Mutating a Minibinder Against ADP-Ribose Pyrophosphatase

The target was ADP-ribose pyrophosphatase from Corynebacterium kutscheri.

Target sequence: MLKTMSANYRAEENHSTPASGFAAGPHGLALWGRFGAAGLALVAETEGTILMQHRAAWTAQGNTWALPGGARELGETAVETAVRETYEEAGIDPGVYQVMDTYITAGPYPADPHRPELAGNWTYSTVIAIAHHQVPTIANEESLELKWVELAEVEKLPLLGAFAQSWPVVYEKILATRQSF

Starting binder sequence: NVEVPEDVRELMEEVADIIVEDDELDETIEELLDAREKKDPKKVQKQMQKIMDRLLELDPQYLIAFKEVMSFGREYREVYFKLLREKFEKKMQ

A model of the two together, with the target as the first chain:
């Protein structure tokens, strides 16, 4: 009944479909998004808060908190991905914030010669952006809620595992970016 | 119009069949598909939770498979929900 599921789906992705392909990850994993992924660390400067997504229970690692984001589509930069995903997930027009910087916060993971069908050099990029103030959000079905969280309180949330690992570095970069803003 | 690999599509079909073939979920599926069309995230969350609870009750492997399908990108999930709608509508004919 589900016999094919565990054995095959990771090994069979090899066609040039946009954003839907897989890449080689550590420990034999296949990572979603053959072109990598990106998320937006959108900071409200006046309030000292960052926009956080409380992931819907039915999504991967549901009920955890992370940034709005997703897989890069064919031809997208990390910035374009983060901006598009934030509009789709939070309804925020890019005109209300300024993109400041981009950092790779996971990967790059090299191509795997034993799995040549998987893309190589997968990265997750965190794009730091600043709005002058908090702005209204419109969640889609992928979120339980979207919330502006004080920067010092982010680490206290039940964070998505990969984001929890990257947060100390992301937080440091946010603070540096705000000083030069 | 996103194409998915054959093995991924087979997984999507197996998971959709499990859900559609369970008569206990008929109303839940109908309400889910309606909520998605109307872009009502709270109702989507409610119906998805009912599906997850029922799948876990039937067999933990079913919930695991469902969560794998949901963990793919948004484009693959849209393919899945279109497939689910087609199978459900065919059952209810």
């Amino acid at each position: 009944m589900l016999k094919t599921m565990s054995a095959n789906y990771r090994a069979e992705e090899n066609h040039s479909t946009p954003a839907s392909g897989f890449a080689a990850g550590p420990h034999g994993l296949a990572l979603w998004g053959r072109f990598g992924a990106a998320g937006l660390a959108l900071v409200a400067e006046t309030e000292g808060t960052i926009l956080m997504q409380h992931r819907a229970a039915w999504t991967a690692q549901g009920n955890t908190w992370a940034l709005p984001g997703g897989a890069r589509e064919l031809g997208e930069t990390a910035v374009e991905t983060a901006v598009r995903e934030t509009y789709e997930e939070a309804g925020i027009d890019p005109g209300v914030y300024q993109v400041m910087d981009t950092y790779i916060t996971a990967g790059p993971y090299p191509a795997d010669p034993h799995r040549p069908e998987l893309a190589g050099n997968w990265t997750y990029s965190t794009v730091i952006a600043i709005a002058h103030h908090q702005v209204p959000t419109i969640a889609n079905e992928e979120s339980l809620e979207l919330k502006w969280v004080e920067l010092a309180e982010v680490e206290k949330l039940p964070l998505l595992g990969a984001f929890a690992q990257s947060w100390p570095v992301v937080y440091e970069k946010i603070l540096a970016t705000r000083q030069s803003f | 119009n996103v194409e998915v690999p054959e093995d991924v599509r087979e997984l999507m079909e197996e998971v959709a069949d499990i859900i559609v073939e369970d008569d206990e979920l008929d109303e839940t599926i109908e309400e889910l598909l309606d909520a998605r069309e109307k872009k009502d995230p709270k109702k989507v969350q409610k119906q998805m939770q009912k599906i997850m609870d029922r799948l876990l009750e039937l067999d933990p492997q079913y919930l695991i498979a469902f969560k794998e399908v949901m963990s793919f990108g948004r484009e693959y999930r849209e393919v899945y929900f279109k497939l689910l709608r087609e199978k459900f509508e065919k059952k209810m004919q």

Nothing was measured in the laboratory, and every structure and outcome below is a computational prediction.

1. The first candidate carried Gln45His/Gln61Ser/Glu68Leu. In the starting binder, Gln45 on helix 3 rested against target Leu144, while on helix 4 Gln61 grazed target Leu2 and Glu68 lay against target Tyr9. With these mutations included, the binder was predicted to outbind its parent, and it became the new parent. His45 kept the Leu144 contact, added packing on target Glu141 and hydrogen-bonded to the backbone of target Ser143. Leu68 met target Met5, and Ser61 still grazed Leu2. Either a better-anchored helix 3 or the new hydrophobic pairing could explain the gain.

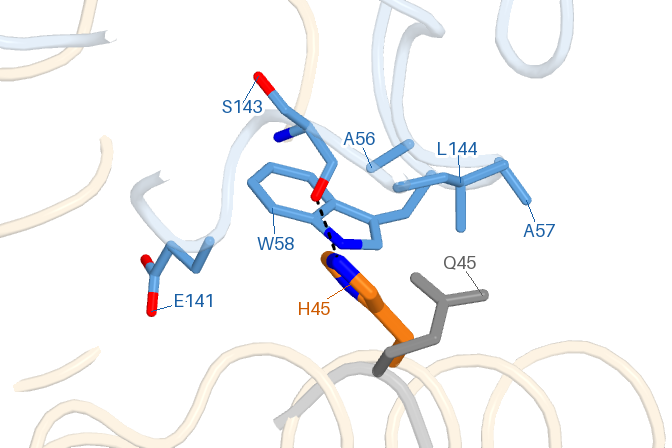
Gln45His, with the old side chain gray, the new one orange and target residues, including Trp58, Glu141, Ser143 and Leu144, blue. Dashes in these pictures mark polar contacts in a single prediction; only those that persist from model to model count as bonds in the text.

2. Asp7Ser/Leu11Tyr/Arg74Val altered two helix 1 residues that only brushed the target, along with a helix 5 arginine that formed salt bridges to target Glu85, Glu88, Glu89 and Glu142. Once these mutations were made, the modelled grip was far looser than the parent's. Tyr11 packed on target Arg10, but Val74 merely grazed Glu142. Removing the positive charge from this acidic cluster was the likeliest cause.

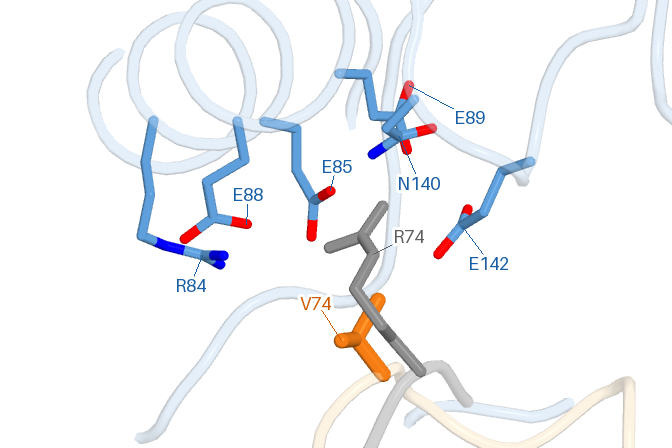
Arg74Val beside target Arg84, Glu85, Glu88, Glu89 and Glu142.

3. In Ile19Leu/Tyr62Lys/Arg77Lys, only Arg77 on helix 5 had steady contacts to lose, packing on target Trp58 and pairing with target Glu142. This candidate was a weaker predicted hit than the parent. Lys77 kept both interactions and the other two positions stayed clear of the target, although the binder shifted. The contacts did not explain the decline.

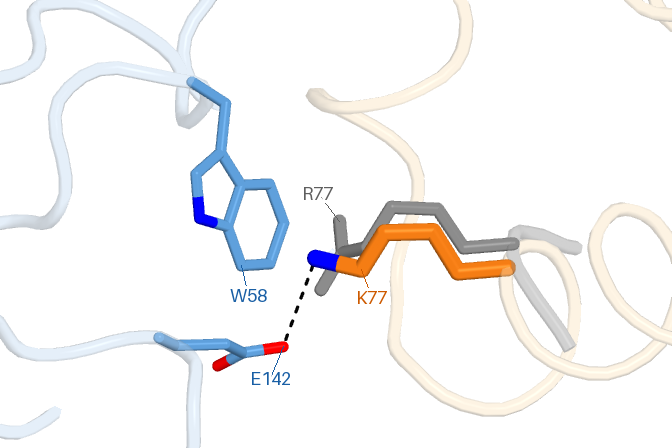
Arg77Lys beside target Trp58 and Glu142.

4. Leu56Lys replaced a helix 3 residue that had no lasting contact with the target. The computed verdict for binding was essentially no change, and the parent was retained. The binder's placement moved, but lysine found no partner either, suggesting that this position contributed little to the interface.

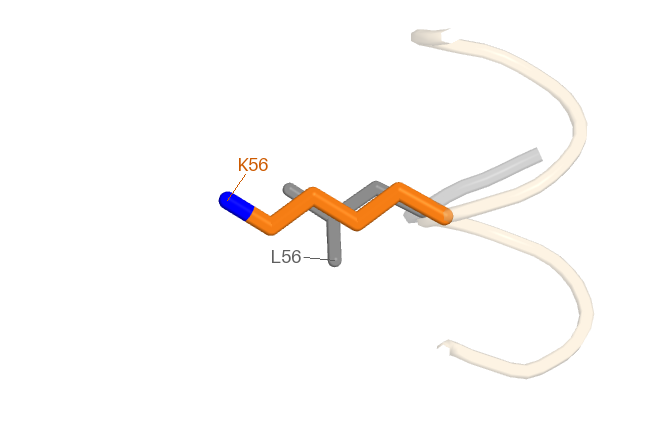
Leu56Lys, with no target residue near enough to be drawn.

5. Asp7Glu/Arg74His/Arg77Val changed the lightly touching Asp7 and both helix 5 arginines, which together bridged four target glutamates. Carrying these mutations, the binder was expected to underperform the parent by a wide margin. No reliable bound arrangement emerged, so new contacts could not be assigned. Valine is uncharged and histidine mostly so at neutral pH, which probably left the acidic patch without a partner.

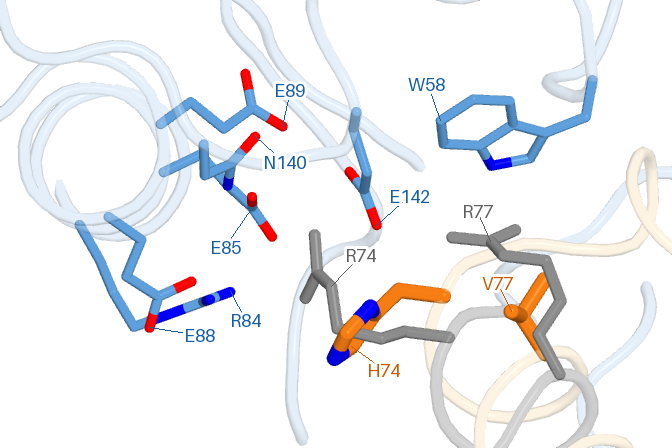
Arg74His and Arg77Val with target Trp58, Glu85, Glu88, Glu89 and Glu142.

6. Pro41Leu changed a helix 3 residue that lay against target Asn140 and Glu141. After this mutation, the binder was predicted to hold the target more tightly, and it became the parent. Leu41 kept both contacts and also reached target Ala139, so the longer hydrophobic side chain probably covered this loop better. The binder also repositioned, and its Asp7 and Val8 now sat against target Pro18.

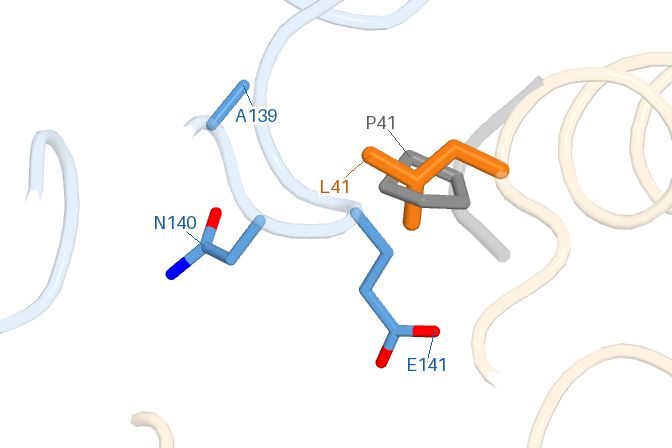
Pro41Leu beside target Ala139, Asn140 and Glu141.

7. The next candidate was Asp7Phe/Val8Thr/Arg36Asn. Besides lying on target Pro18 with Val8, the parent's Asp7 hydrogen-bonded to the backbone of target Ala19 and Ser20 and to the Ser20 side chain. Arg36 on helix 2 formed a salt bridge with target Glu141. The modelled hit was far weaker than the parent. Thr8 and Asn36 made no steady contact, and Phe7, whose ring cannot replace those hydrogen bonds, lay on target Thr4 and Asn8. Losing two polar anchors at once probably outweighed the new contacts along helix 1.

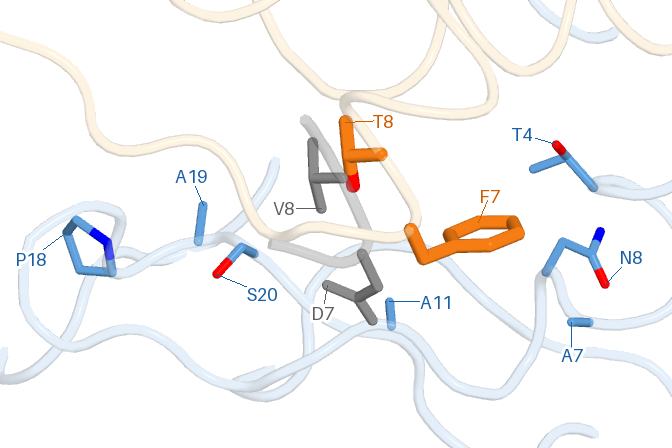
Asp7Phe and Val8Thr with target Thr4, Asn8, Pro18, Ala19 and Ser20.

8. Asp7Glu/Met70Phe/Arg74Lys preserved the charges of the loop-binding Asp7 and the glutamate-binding Arg74, and enlarged Met70, which sat on target Trp58 from helix 4. The predicted effect on binding was an impairment. In a shifted complex, Phe70 still met Trp58, but Glu7 traded the aspartate's hydrogen bonds for bonding to target Ser16. Lys74 bridged target Glu85, Glu88 and Glu89 yet only packed on Glu142. Side-chain shape may therefore have mattered as well as charge.

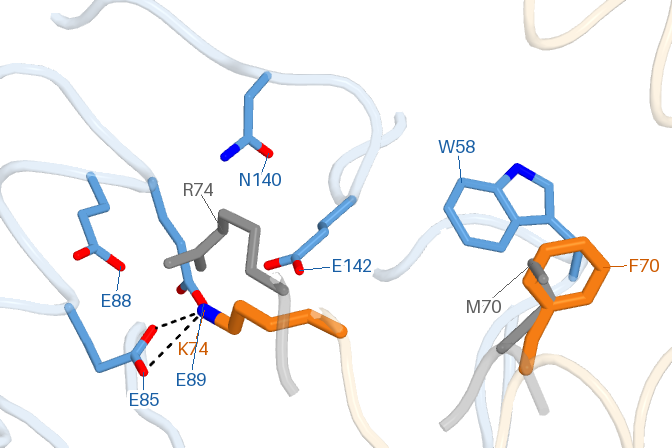
Arg74Lys and Met70Phe with target Trp58, Glu85, Glu88, Glu89 and Glu142.

9. Leu56Lys was tried again, now in the Leu41 parent, where Leu56 still lacked a steady target contact. The binder was predicted to track the parent closely, and the mutation was not kept. Lysine again engaged nothing, consistent with a position outside the interface.

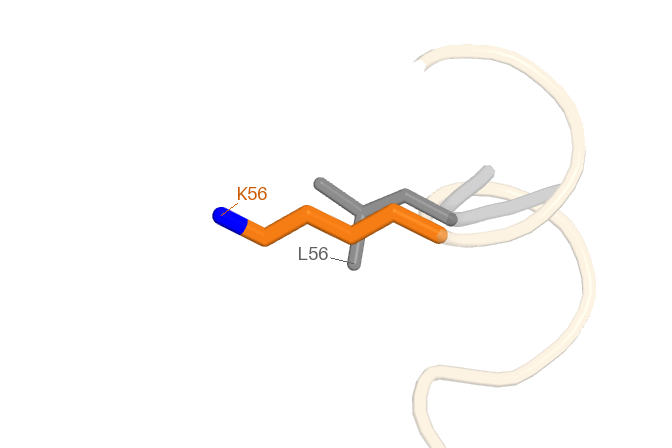
Leu56Lys, with no target residue within drawing range.

10. Asp59Glu/Tyr62Leu/Arg77Phe involved a loop residue without target contacts, a helix 4 tyrosine that brushed target Met1, and the arginine spanning target Trp58 and Glu142. With these in place, the computed grip was looser than the parent's. Glu59 made no contact, and Leu62 grazed target Met1 and His15. Phe77 packed on target Trp58 and Glu141, but aromatic packing apparently could not make up for the lost salt bridge.

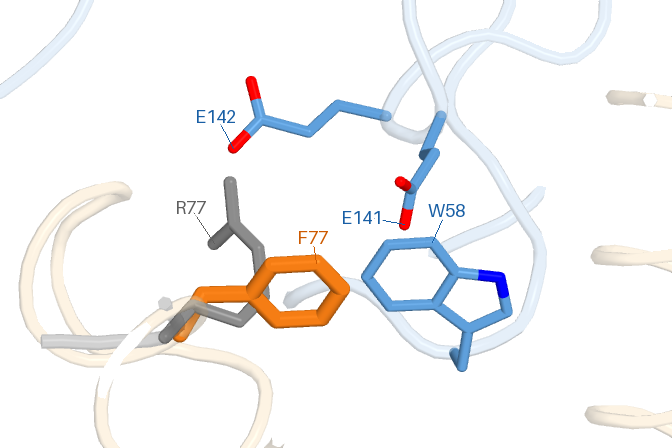
Arg77Phe beside target Trp58, Glu141 and Glu142.

11. Asp7Ile/Val8Tyr/Arg36Tyr revisited the two residues on the target's Pro18 loop and the arginine paired with target Glu141. This candidate was a weaker hit than the parent in the prediction. The binder shifted, Tyr8 reached target Gly21, Phe22 and Trp32, and Tyr36 hydrogen-bonded to Glu141, while Ile7 lost contact. The added packing seemingly did not repay the loss of the aspartate's hydrogen bonds and the Arg36 salt bridge.

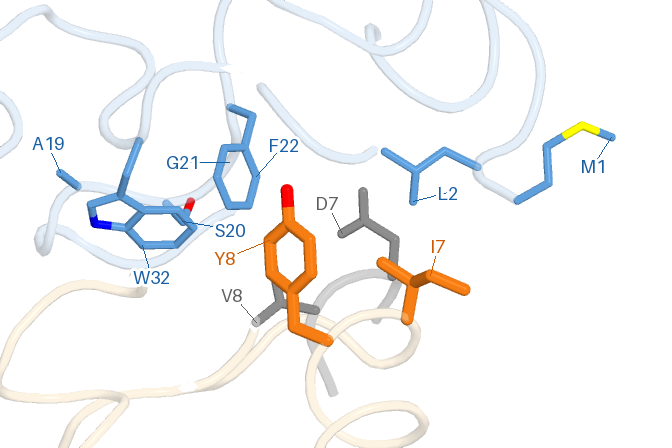
Asp7Ile and Val8Tyr with target Ala19, Ser20, Gly21, Phe22 and Trp32.

12. His45Gln/Tyr62Lys/Arg77Ile reverted the histidine that contacted target Glu141, Ser143 and Leu144, and replaced both the lightly touching Tyr62 and the salt-bridging Arg77. The computed verdict was impaired binding. Gln45 hydrogen-bonded to target Trp58 and the Glu141 backbone, whereas Lys62 had no partner and Ile77 only skimmed Trp58. Since glutamine stayed well engaged, the loss at position 77 was the more plausible cause.

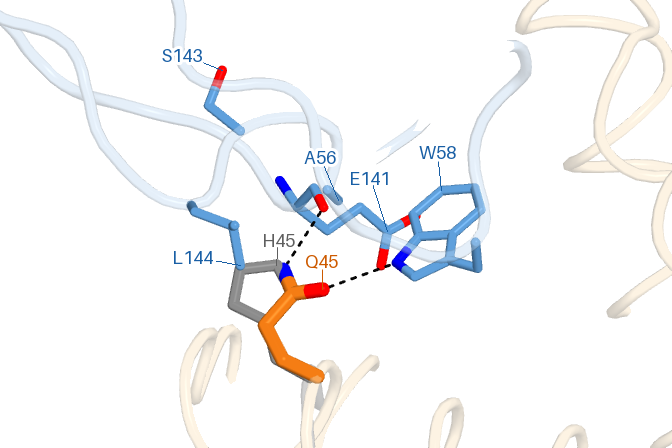
His45Gln beside target Trp58, Glu141, Ser143 and Leu144.

13. In Val8Thr/Glu14Pro/Phe72His, the original residues lay on target Pro18, brushed target Met1, and packed on target Phe22 and Trp32, respectively. With all three included, predicted binding stayed close to the parent's, and none was adopted. Thr8 and Pro14 lost contact, but His72 kept both aromatic partners, suggesting that another flat ring could serve there. The result also hinted that Val8Thr had not driven the decline in candidate 7.

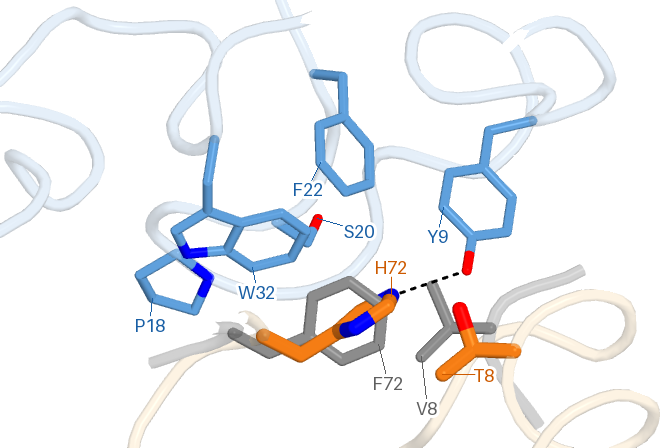
Phe72His and Val8Thr with target Pro18, Ser20, Phe22 and Trp32.

14. Leu11Phe enlarged a helix 1 residue that rested on target Pro18. The binder was then expected to grip about as tightly as the parent, which was retained. Phe11 kept Pro18 and added target Tyr9, so the site appeared to accept a larger hydrophobic group without rewarding it.

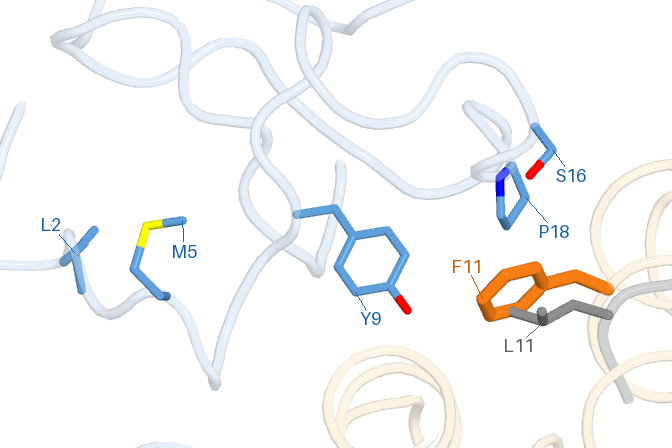
Leu11Phe beside target Tyr9, Ser16 and Pro18.

15. Val8Met/Ser61Asp/Tyr62Arg replaced the valine on target Pro18 and two helix 4 residues that grazed target Leu2 and Asn14 (Ser61) and Met1 (Tyr62). This candidate was a stronger predicted hit than the parent and replaced it. Met8 spanned target Pro18, Ser20 and Trp32, Asp61 formed a backbone hydrogen bond with target His15, and Arg62 brushed His15. Methionine's flexible reach, with Asp7 still in place, may have helped, although no mutation was tested alone.

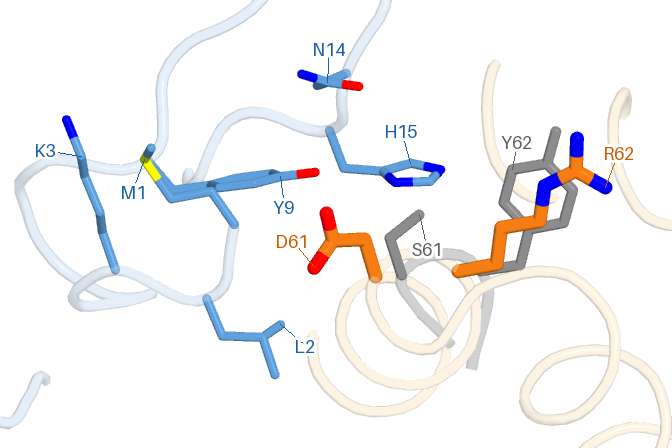
Ser61Asp and Tyr62Arg with target Met1, Leu2, Asn14 and His15.

Candidate 15 was the best design overall, with a confidently modelled interface and far better predicted binding than the start. It differed from the starting binder by Val8Met/Pro41Leu/Gln45His/Gln61Asp/Tyr62Arg/Glu68Leu.

Final binder sequence: NVEVPEDMRELMEEVADIIVEDDELDETIEELLDAREKKDLKKVHKQMQKIMDRLLELDPDRLIAFKLVMSFGREYREVYFKLLREKFEKKMQ

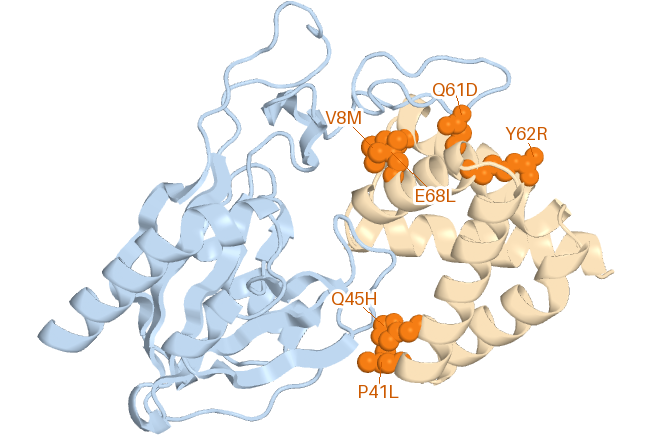
The final complex, with the target pale blue, the binder pale orange and side chains that differ from the start as orange spheres.

The predictions favored arginine at binder position 74, facing target Glu85, Glu88, Glu89 and Glu142, and at position 77, between target Trp58 and Glu142. They also favored Asp7 for hydrogen bonding to target Ala19 and Ser20, and Arg36 opposite target Glu141. Every candidate that replaced one of these fared worse, though always with other mutations present.

Around these anchors, the models favored close packing. Binder Leu41 and His45 covered the target from Ala139 to Leu144, with Leu41 the only gain traced to a single mutation. Binder Met48, Met52 and Met70 lay on target Trp58, while Met8, Leu68 and a ring at position 72 covered the patch formed by target Pro18, Phe22 and Trp32. Binder Asp61 added a hydrogen bond to target His15.

Extra bulk at binder position 11 and a charge at position 56 brought no predicted benefit. The changes to avoid were those that traded a salt bridge or hydrogen-bond anchor for hydrophobic contact, above all stripping positive charge from the helix facing the target's glutamates.